The target is a HigB family toxin from a type II toxin-antitoxin system in Acidobacteriota.

Target sequence: MRIISRKAFRMFSERHPESGPALDDFYGKIKRCSPSNMAEFRQTFPSADSVGDCIVFNVGGNKYRVIVHLDYEVQTMWIRFVLAHAEYDRERWKDDC

Starting minibinder: QSELYRIMREFYRRLKEEKITPLSDAFDLFIEVLEKSGFKIDEKFREMLKKKMEELDKEYLSIKDEDDSPADDYYYVFHYLLDIVEKEREKQ

A model of the two together, with the target as the first chain:
Amino acid sequence: MRIISRKAFRMFSERHPESGPALDDFYGKIKRCSPSNMAEFRQTFPSADSVGDCIVFNVGGNKYRVIVHLDYEVQTMWIRFVLAHAEYDRERWKDDC
Amino acid sequence: QSELYRIMREFYRRLKEEKITPLSDAFDLFIEVLEKSGFKIDEKFREMLKKKMEELDKEYLSIKDEDDSPADDYYYVFHYLLDIVEKEREKQ
């Protein structure tokens, strides 16, 4: 599945250097999968959750959240936000879902 | 599906179909797609968006990834501009 864009992960890891390996692992896993629906996606990412038009992933255990839009037809993931747990809990990201 | 997502998909589709490479042409296309979708972009706001785009270009396009096409790079950069456009519309 194509990700738009890996730059989202680099920008976050500049602010949170410890997140780099976990985000790199997530990127590699997404690049290698081609799920047709949410149920199939959860086989690879059990923590994947739908919130409005967004999908939320846990990355690095429970430390980071990756919030995306996903298009199964064109096999594309658009990265909306990469958040630390505290930023995610403030729920302002839902305004864009 | 959100209106913003639909706008970004149309922008991306046209970038690829028309093989748009120059950043200024991509910006003109982005404004056209917005206006066709019902947004009103006056000249002052257009100039602000252009300056922001140039800042984002310097920041993001310095990061190289062999897998990214020009359309992929512009999709990512221009989605930040769309967030600004949506927030400005909410003030109206």
């Amino acid at each position: 599945m194509r990700i738009i864009s890996r730059k989202a992960f680099r920008m976050f890891s500049e602010r949170h250097p410890e997140s780099g390996p976990a985000l790199d692992d997530f990127y590699g896993k997404i690049k290698r999968c081609s799920p047709s629906n949410m149920a199939e996606f959860r086989q690879t990412f059990p923590s994947a959750d739908s919130v409005g038009d967004c999908i939320v992933f846990n990355v690095g255990g429970n430390k980071y959240r990756v919030i995306v839009h996903l298009d199964y037809e064109v096999q594309t993931m658009w990265i909306r936000f990469v958040l630390a747990h505290a930023e995610y809990d403030r729920e302002r990201w839902k305004d864009d879902c | 599906q959100s209106e913003l997502y639909r706008i970004m998909r149309e922008f991306y589709r046209r970038l690829k179909e028309e093989k748009i490479t120059p950043l200024s042409d991509a910006f003109d296309l982005f404004i056209e797609v917005l206006e066709k979708s019902g947004f009103k972009i006056d000249e002052k706001f257009r100039e602000m968006l252009k300056k922001k785009m140039e800042e984002l270009d310097k920041e993001y396009l310095s990061i190289k990834d062999e897998d990214d096409s020009p359309a992929d790079d512009y999709y990512y950069v221009f989605h930040y501009l769309l967030d600004i456009v949506e927030k400005e519309r909410e003030k109206q």

All the structures and binding outcomes here were predicted by computer, and none was measured.

The first step put tyrosine in place of the binder's Gln1 and phenylalanine in place of Tyr75. Neither old residue had dependable contacts, because the starting design could not be placed confidently on the target. The ranking hardly moved, and the starting design remained the current lead. In the variant, Tyr1 lay against the target's Asp53, and Phe75 against its Ile4 and Trp78.

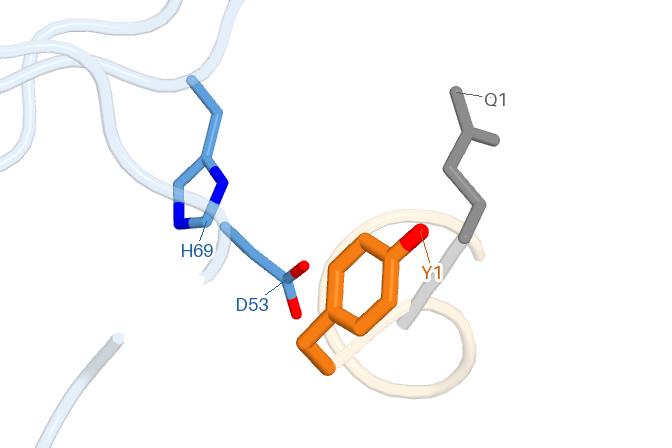
Tyrosine in place of Gln1 near the target's Asp53 and His69, with the old binder overlaid on the new pose, the old side chain gray, the new one orange and target residues blue. These views use one predicted model apiece and draw its polar contacts as dashes; the text goes by what most predictions agree on, which may be fewer bonds.

Next came arginine in place of Tyr60, in the binder's third helix, again with no known contacts to start from. This design ranked lower. Its position on the target was also uncertain, so contacts cannot explain the drop.

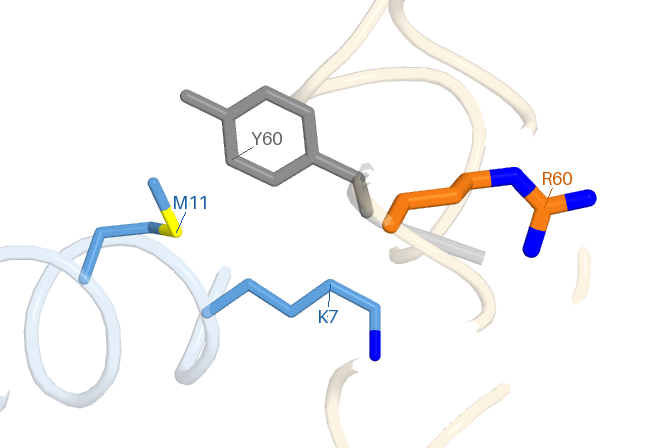
Arginine in place of Tyr60, with the target's Lys7 and Met11.

Four mutations then arrived together in the still unplaced binder: tyrosine in place of Arg13, glutamate in place of Asp67, serine in place of His79 and arginine in place of Glu90. Predicted binding was stronger, and this became the current lead. Tyr13 packed against the target's Trp78, and Arg90 formed a salt bridge with its Asp95, despite the like charge of its Arg92 nearby. Ser79 only grazed the target's Arg80, and Glu67 had no steady partner. The aromatic packing and the charge pair plausibly helped, though neither was tested alone.

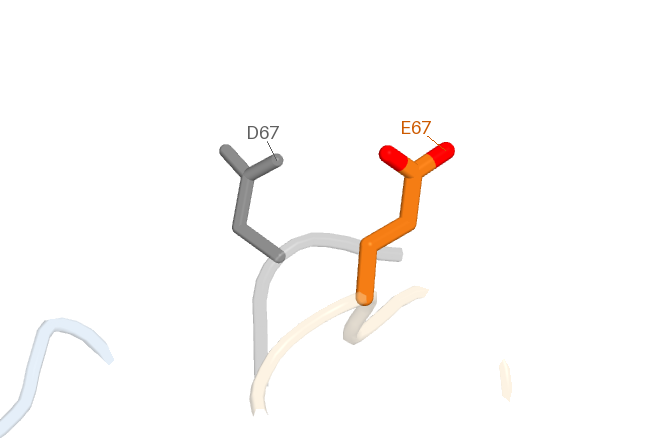
Glutamate in place of Asp67, with the old binder overlaid on the new pose and no target residue close enough to draw.

The following step put tryptophan in place of Lys16, valine in place of Tyr60, tyrosine in place of Asp65 and phenylalanine in place of Asp83. Lys16 had sat near the target's similarly charged Arg2, and Tyr60 had met the target's Met11 and made a backbone hydrogen bond with its Lys7. Asp65 and Asp83 had formed salt bridges with the target's Arg10 and Arg80, respectively. The design ranked far lower and lost its defined pose. Replacing both acids with uncharged rings is a likely cause.

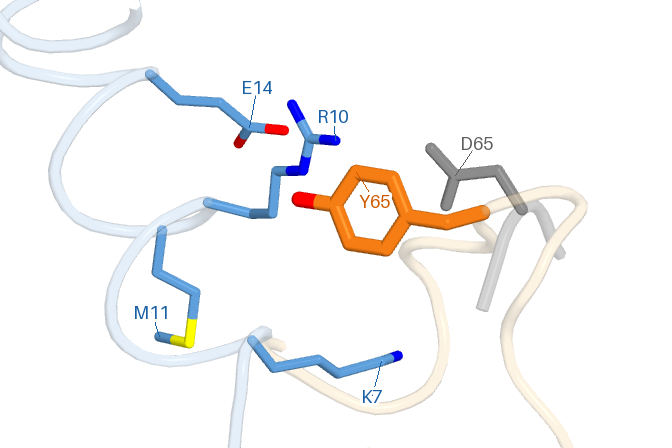
Tyrosine in place of Asp65, with the target's Lys7, Arg10, Met11 and Glu14.

Isoleucine in place of Arg9 was paired with phenylalanine in place of Tyr75. Arg9 had bridged to the target's Asp71 and leaned on its Trp78, while Tyr75 had touched its Ile4 and Trp78. The pair ranked higher and was carried forward. Ile9 gave up the salt bridge but stayed on Trp78, Phe75 kept both partners, and the binder's Asp72 and Tyr76 gained packing. This patch seems to suit nonpolar side chains, although the credit cannot be divided.

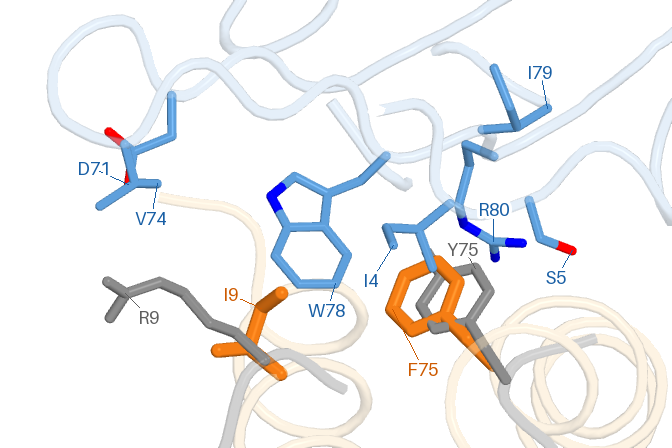
Phenylalanine in place of Tyr75 and isoleucine in place of Arg9, with target residues including Ile4, Asp71 and Trp78.

Then came isoleucine in place of Leu4, which rested on the target's Asp96, and asparagine in place of Asp83, which touched its Phe81 and paired with its Arg80. Predicted binding weakened. The partners stayed the same, but the salt bridge became a hydrogen bond. The missing charge may explain the loss, as may isoleucine's poorer fit in a helix.

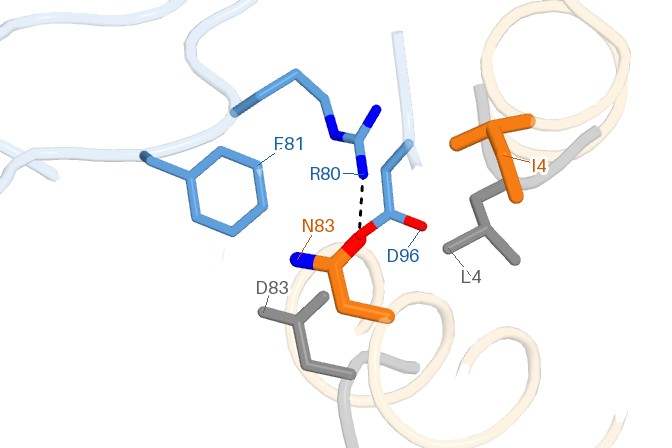
Asparagine in place of Asp83 and isoleucine in place of Leu4, with the target's Arg80, Phe81 and Asp96.

One step made a single mutation in the first helix, leucine in place of Met8, which had no steady contact with the target. It ranked higher and became the current lead. Leu8 packed against the target's Arg80, and the binder's Asp73 gained a hydrogen bond to the target's Ser5. Arginine has a hydrocarbon stem beneath its charged tip, and leucine, being less flexible than methionine, may settle against it more readily.

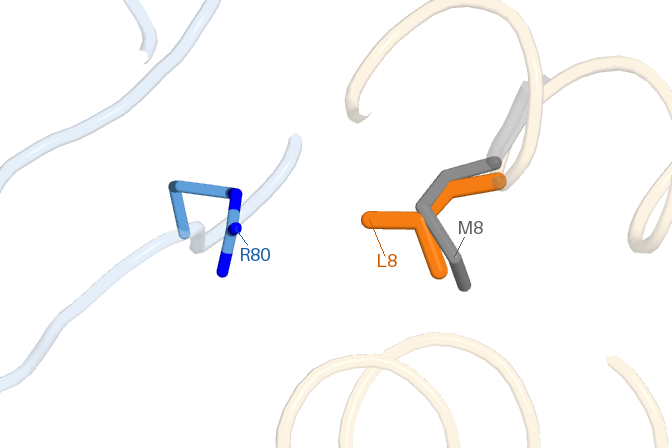
Leucine in place of Met8, with the target's Arg80.

Serine in place of Leu4 followed, along with proline in place of Glu66. The leucine had touched the target's Asp96, while the glutamate had no regular partner. The result ranked lower. Ser4 still reached Asp96 and Pro66 found no partner, but the binder's Glu86 moved near the like charge of Asp96, and the hydrogen bond to the target's Ser5 disappeared. Either reduced packing or a stiffened loop could be responsible.

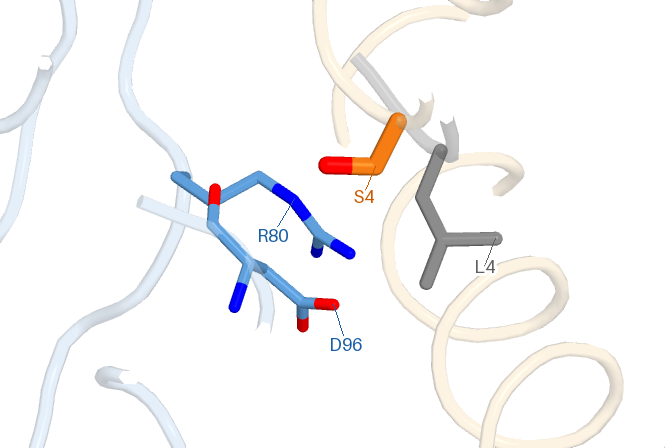
Serine in place of Leu4, with the target's Arg80 and Asp96.

The next step tried histidine in place of Tyr5 and isoleucine in place of Phe75. Both old rings had lain against the target's Trp78, with Tyr5 also on its His69 and Phe75 on its Ile4. Predicted binding was much weaker. His5 kept its partners, but Ile75 no longer reached Trp78, and the binder's Glu67 and Asp68 lost hydrogen bonds. A shorter side chain at 75 and a more polar one at 5 probably covered the patch less well.

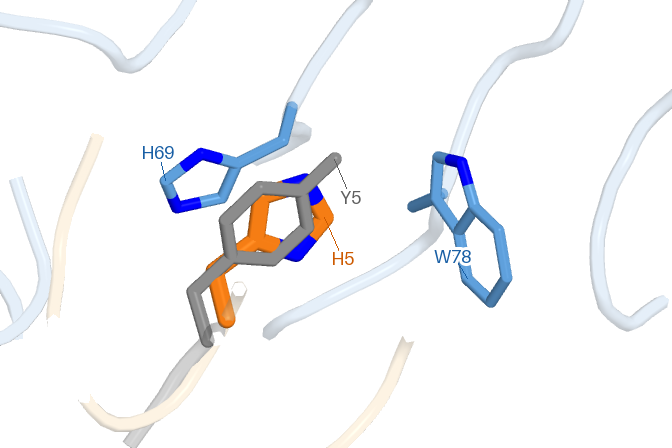
Histidine in place of Tyr5, with the target's His69 and Trp78.

At the binder's tip, proline was tried in place of Gln1, which only brushed the target's Asp53. The ranking fell. Pro1 made similarly slight contact, while farther away the binder's Asp65, Asp68 and Asp73 lost contacts with the target's Ser5 and Arg6, and Asp73 gained a salt bridge with its Lys7. The local contacts offer no clear explanation.

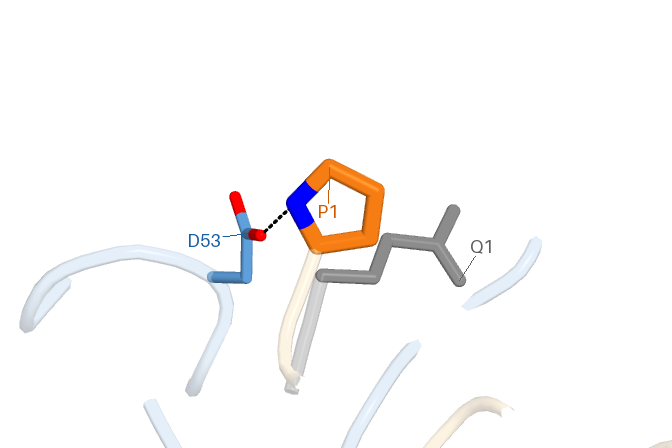
Proline in place of Gln1, with the target's Asp53.

Asparagine in place of Asp72 came next, in the fourth helix. The aspartate had formed a salt bridge with the target's Arg2, packed on its Ile4 and made a backbone hydrogen bond with its Ser5. This mutation alone ranked far lower. Asn72 scarcely touched those residues, and the binder's Asp65 lost its bridge to the target's Arg10. Since asparagine is nearly the same shape as aspartate, the negative charge was probably what anchored this region.

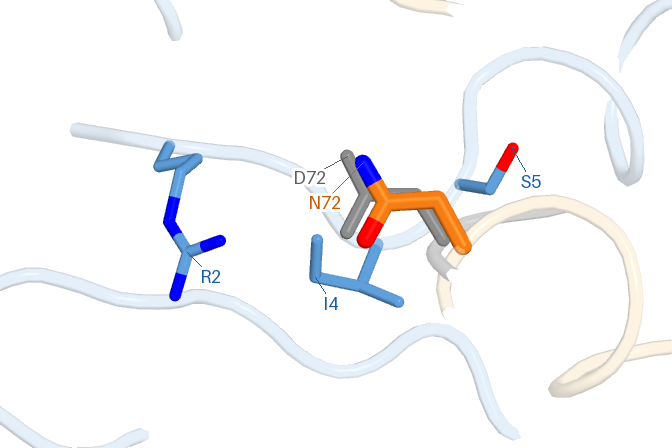
Asparagine in place of Asp72, with the target's Arg2, Ile4 and Ser5.

Another step put valine in place of Ile63, a loop residue that made a backbone hydrogen bond with the target's Lys7. Predicted binding was weaker. Val63 rested on the target's Arg10 instead, and nearby binder aspartates lost contacts with the target's Ser5 and Arg6. The smaller side chain may have changed how the loop sat.

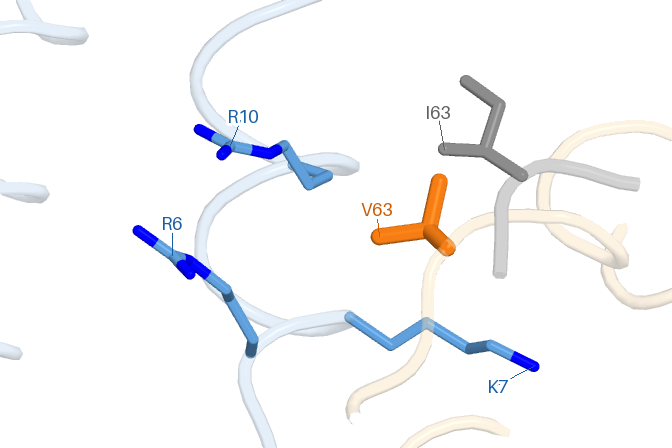
Valine in place of Ile63, with the target's Arg6, Lys7 and Arg10.

Phenylalanine in place of Tyr5 was combined with serine in place of Asp73. The tyrosine had touched the target's His69 and Trp78, and the aspartate had met its Lys7 and hydrogen-bonded to its Ser5. The ranking was essentially unchanged, so the current lead stayed. Phe5 kept both partners, and Ser73 stayed on Lys7 while the binder's Asp68 took over the bond to Ser5. Neither the tyrosine's hydroxyl nor this acid appeared essential.

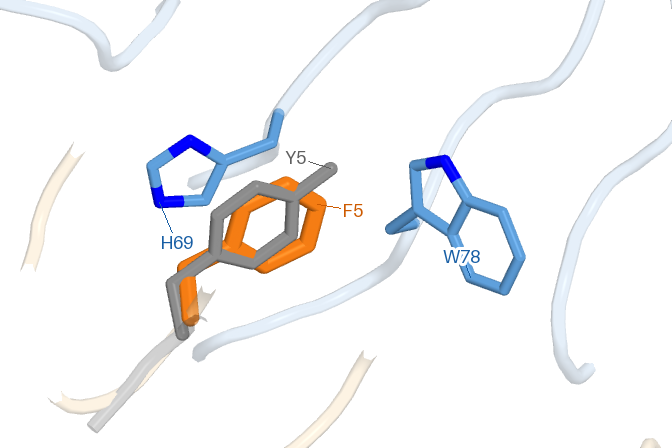
Phenylalanine in place of Tyr5, with the target's His69 and Trp78.

A broader step put isoleucine in place of Leu4, glycine in place of Tyr12, isoleucine in place of Tyr60 and arginine in place of Ile63. On the target, Leu4 had touched Asp96, Tyr12 had covered Ile4 and Trp78, Tyr60 had met Met11 and Glu14, and both Tyr60 and Ile63 had made backbone hydrogen bonds with Lys7. The design ranked far lower, with no reliable pose. Glycine removes a ring and tends to destabilize helices, while arginine brings positive charge to an already positive surface, so either could have contributed.

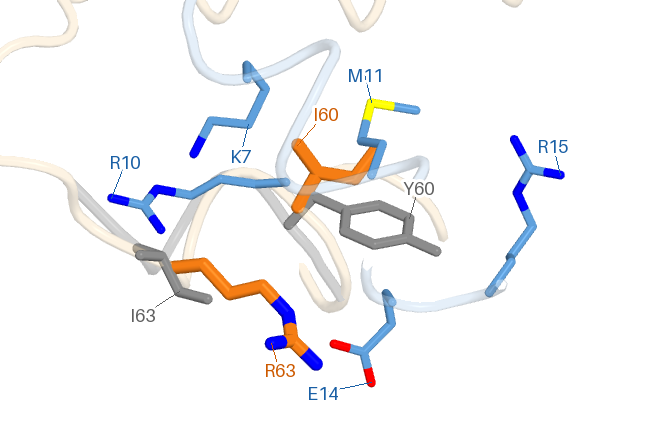
Isoleucine in place of Tyr60 and arginine in place of Ile63, overlaid on the earlier pose, with target residues including Lys7, Arg10 and Met11.

Then came phenylalanine in place of both Ser2 and Leu8, histidine in place of Tyr60 and leucine in place of Phe75. On the target, Ser2 had hydrogen-bonded to the backbone of Asp96, Leu8 had touched Arg80, Tyr60 had met Lys7, Met11 and Glu14, and Phe75 had covered Ile4 and Trp78. Predicted binding dropped sharply. The binder shifted, leaving Phe2 with only glancing contacts, His60 without a steady partner, and Phe8 and Leu75 on the target's Ile4. Its residues 12, 13 and 75 all came off Trp78, which probably mattered.

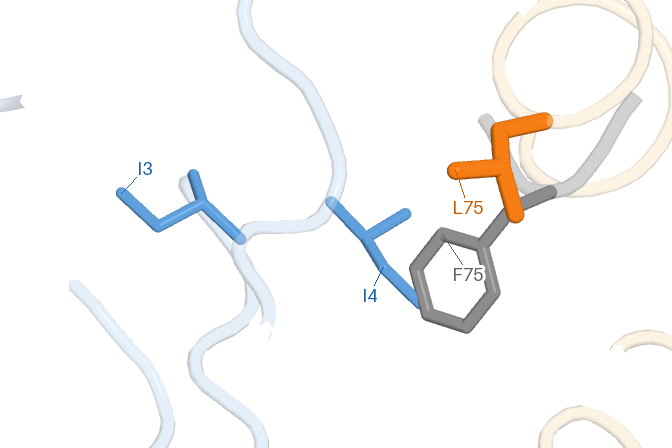
Leucine in place of Phe75, with the old binder overlaid on the new pose and the target's Ile3 and Ile4.

Histidine in place of Ser2 was tried with isoleucine in place of Asp83. The serine had bonded to the backbone of the target's Asp96, and the aspartate had paired with its Arg80. This ranked far lower, and the binder could no longer be placed reliably. Losing the salt bridge would fit the earlier results at 83, though histidine may also have crowded its site.

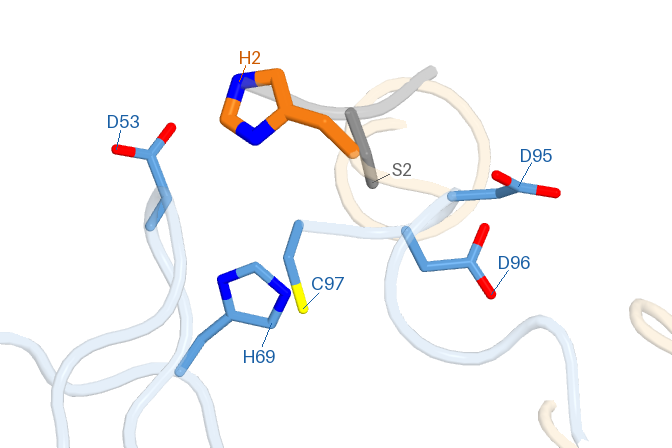
Histidine in place of Ser2, overlaid on the earlier pose, with target residues including Asp53, His69 and Asp96.

The next pair was leucine in place of Tyr12 and isoleucine in place of Phe75, both rings that packed on the target's Ile4 and Trp78. Predicted binding was far weaker, and no dependable pose emerged. The replacements were hydrophobic too, suggesting that at least one of these sites needs the reach and flat face of a ring.

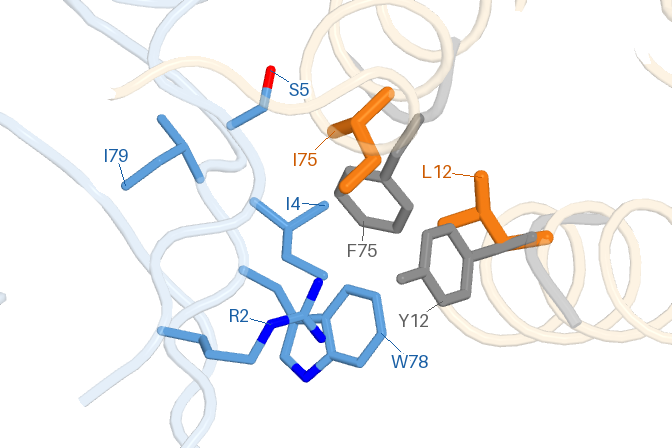
Isoleucine in place of Phe75 and leucine in place of Tyr12, overlaid on the earlier pose, with target residues including Ile4 and Trp78.

Methionine in place of Tyr5 then came with valine in place of Tyr60. Tyr5 had touched the target's His69 and Trp78, and Tyr60 its Lys7, Met11 and Glu14. The design ranked higher and took over as the current lead. Met5 kept the old contacts and added the target's Arg80, while Val60 packed on Lys7 and Met11. The binder's Ile63 gained Met11, its Tyr76 gained Lys7, and its Asp73 formed a salt bridge with Lys7. Slimmer side chains may have allowed a closer fit, and valine's earlier poor showing probably owed more to the mutations accompanying it.

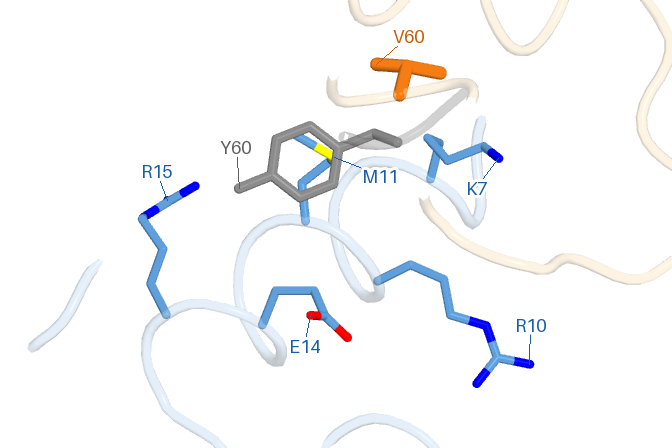
Valine in place of Tyr60, with target residues including Lys7, Met11 and Glu14.

A further step put glutamate in place of Asp65, glutamine in place of Glu66, glycine in place of Asp68 and isoleucine in place of Tyr76. On the target, Asp65 had paired with Arg10, Asp68 had grazed Lys7, and Tyr76 had covered Lys7, Ala8 and Met11, while Glu66 had no steady partner. The ranking held about level, and the current lead was kept. Glu65 preserved the salt bridge, Ile76 kept the same partners, and Gln66 and Gly68 made no steady contact. Retaining the charge and the packing was apparently enough.

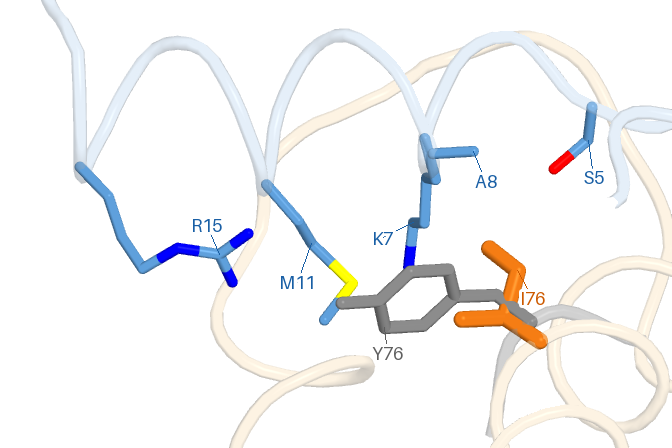
Isoleucine in place of Tyr76, with target residues including Lys7, Ala8 and Met11.

The best design overall carried Met5, Leu8, Ile9, Tyr13, Val60, Glu67, Phe75, Ser79 and Arg90 as its mutations. It ranked far above the start and had a confidently predicted interface.

Final sequence: QSELMRILIEFYYRLKEEKITPLSDAFDLFIEVLEKSGFKIDEKFREMLKKKMEELDKEVLSIKDEEDSPADDYFYVFSYLLDIVEKERRKQ

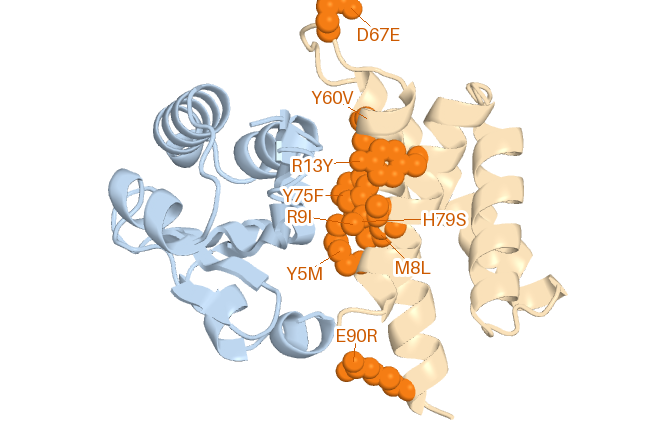
The whole final complex, with the target pale blue, the binder pale orange and side chains that differ from the start as orange spheres.

The predictions favor a binder that covers the target's Ile4 and Trp78 with nonpolar side chains. That meant aromatic rings at binder positions 12, 13 and 75, supported by methionine at 5 and isoleucine at 9, with leucine at 8 against the target's Arg80. A second patch, around the target's Lys7 and Met11, suited valine at 60, isoleucine at 63 and either tyrosine or isoleucine at 76.

Around these patches, the predictions favor acids facing the target's positive charges. The clearest case was aspartate at binder position 72, near the target's Arg2. Aspartate at 83 against the target's Arg80 and either acid at 65 against its Arg10 also looked valuable, though they changed only alongside other mutations. At the edge, the binder's Ser2 and Leu4 met the target's Asp96, and its Arg90 paired with the target's Asp95.

The predictions argue against neutralizing the acids at 65, 72 and 83, shortening Ile63, or placing proline at 1 or arginine at 60. Designs that removed the ring at 12 or 75, replaced Leu4 or enlarged Ser2 also ranked lower, although those mutations were never tested singly.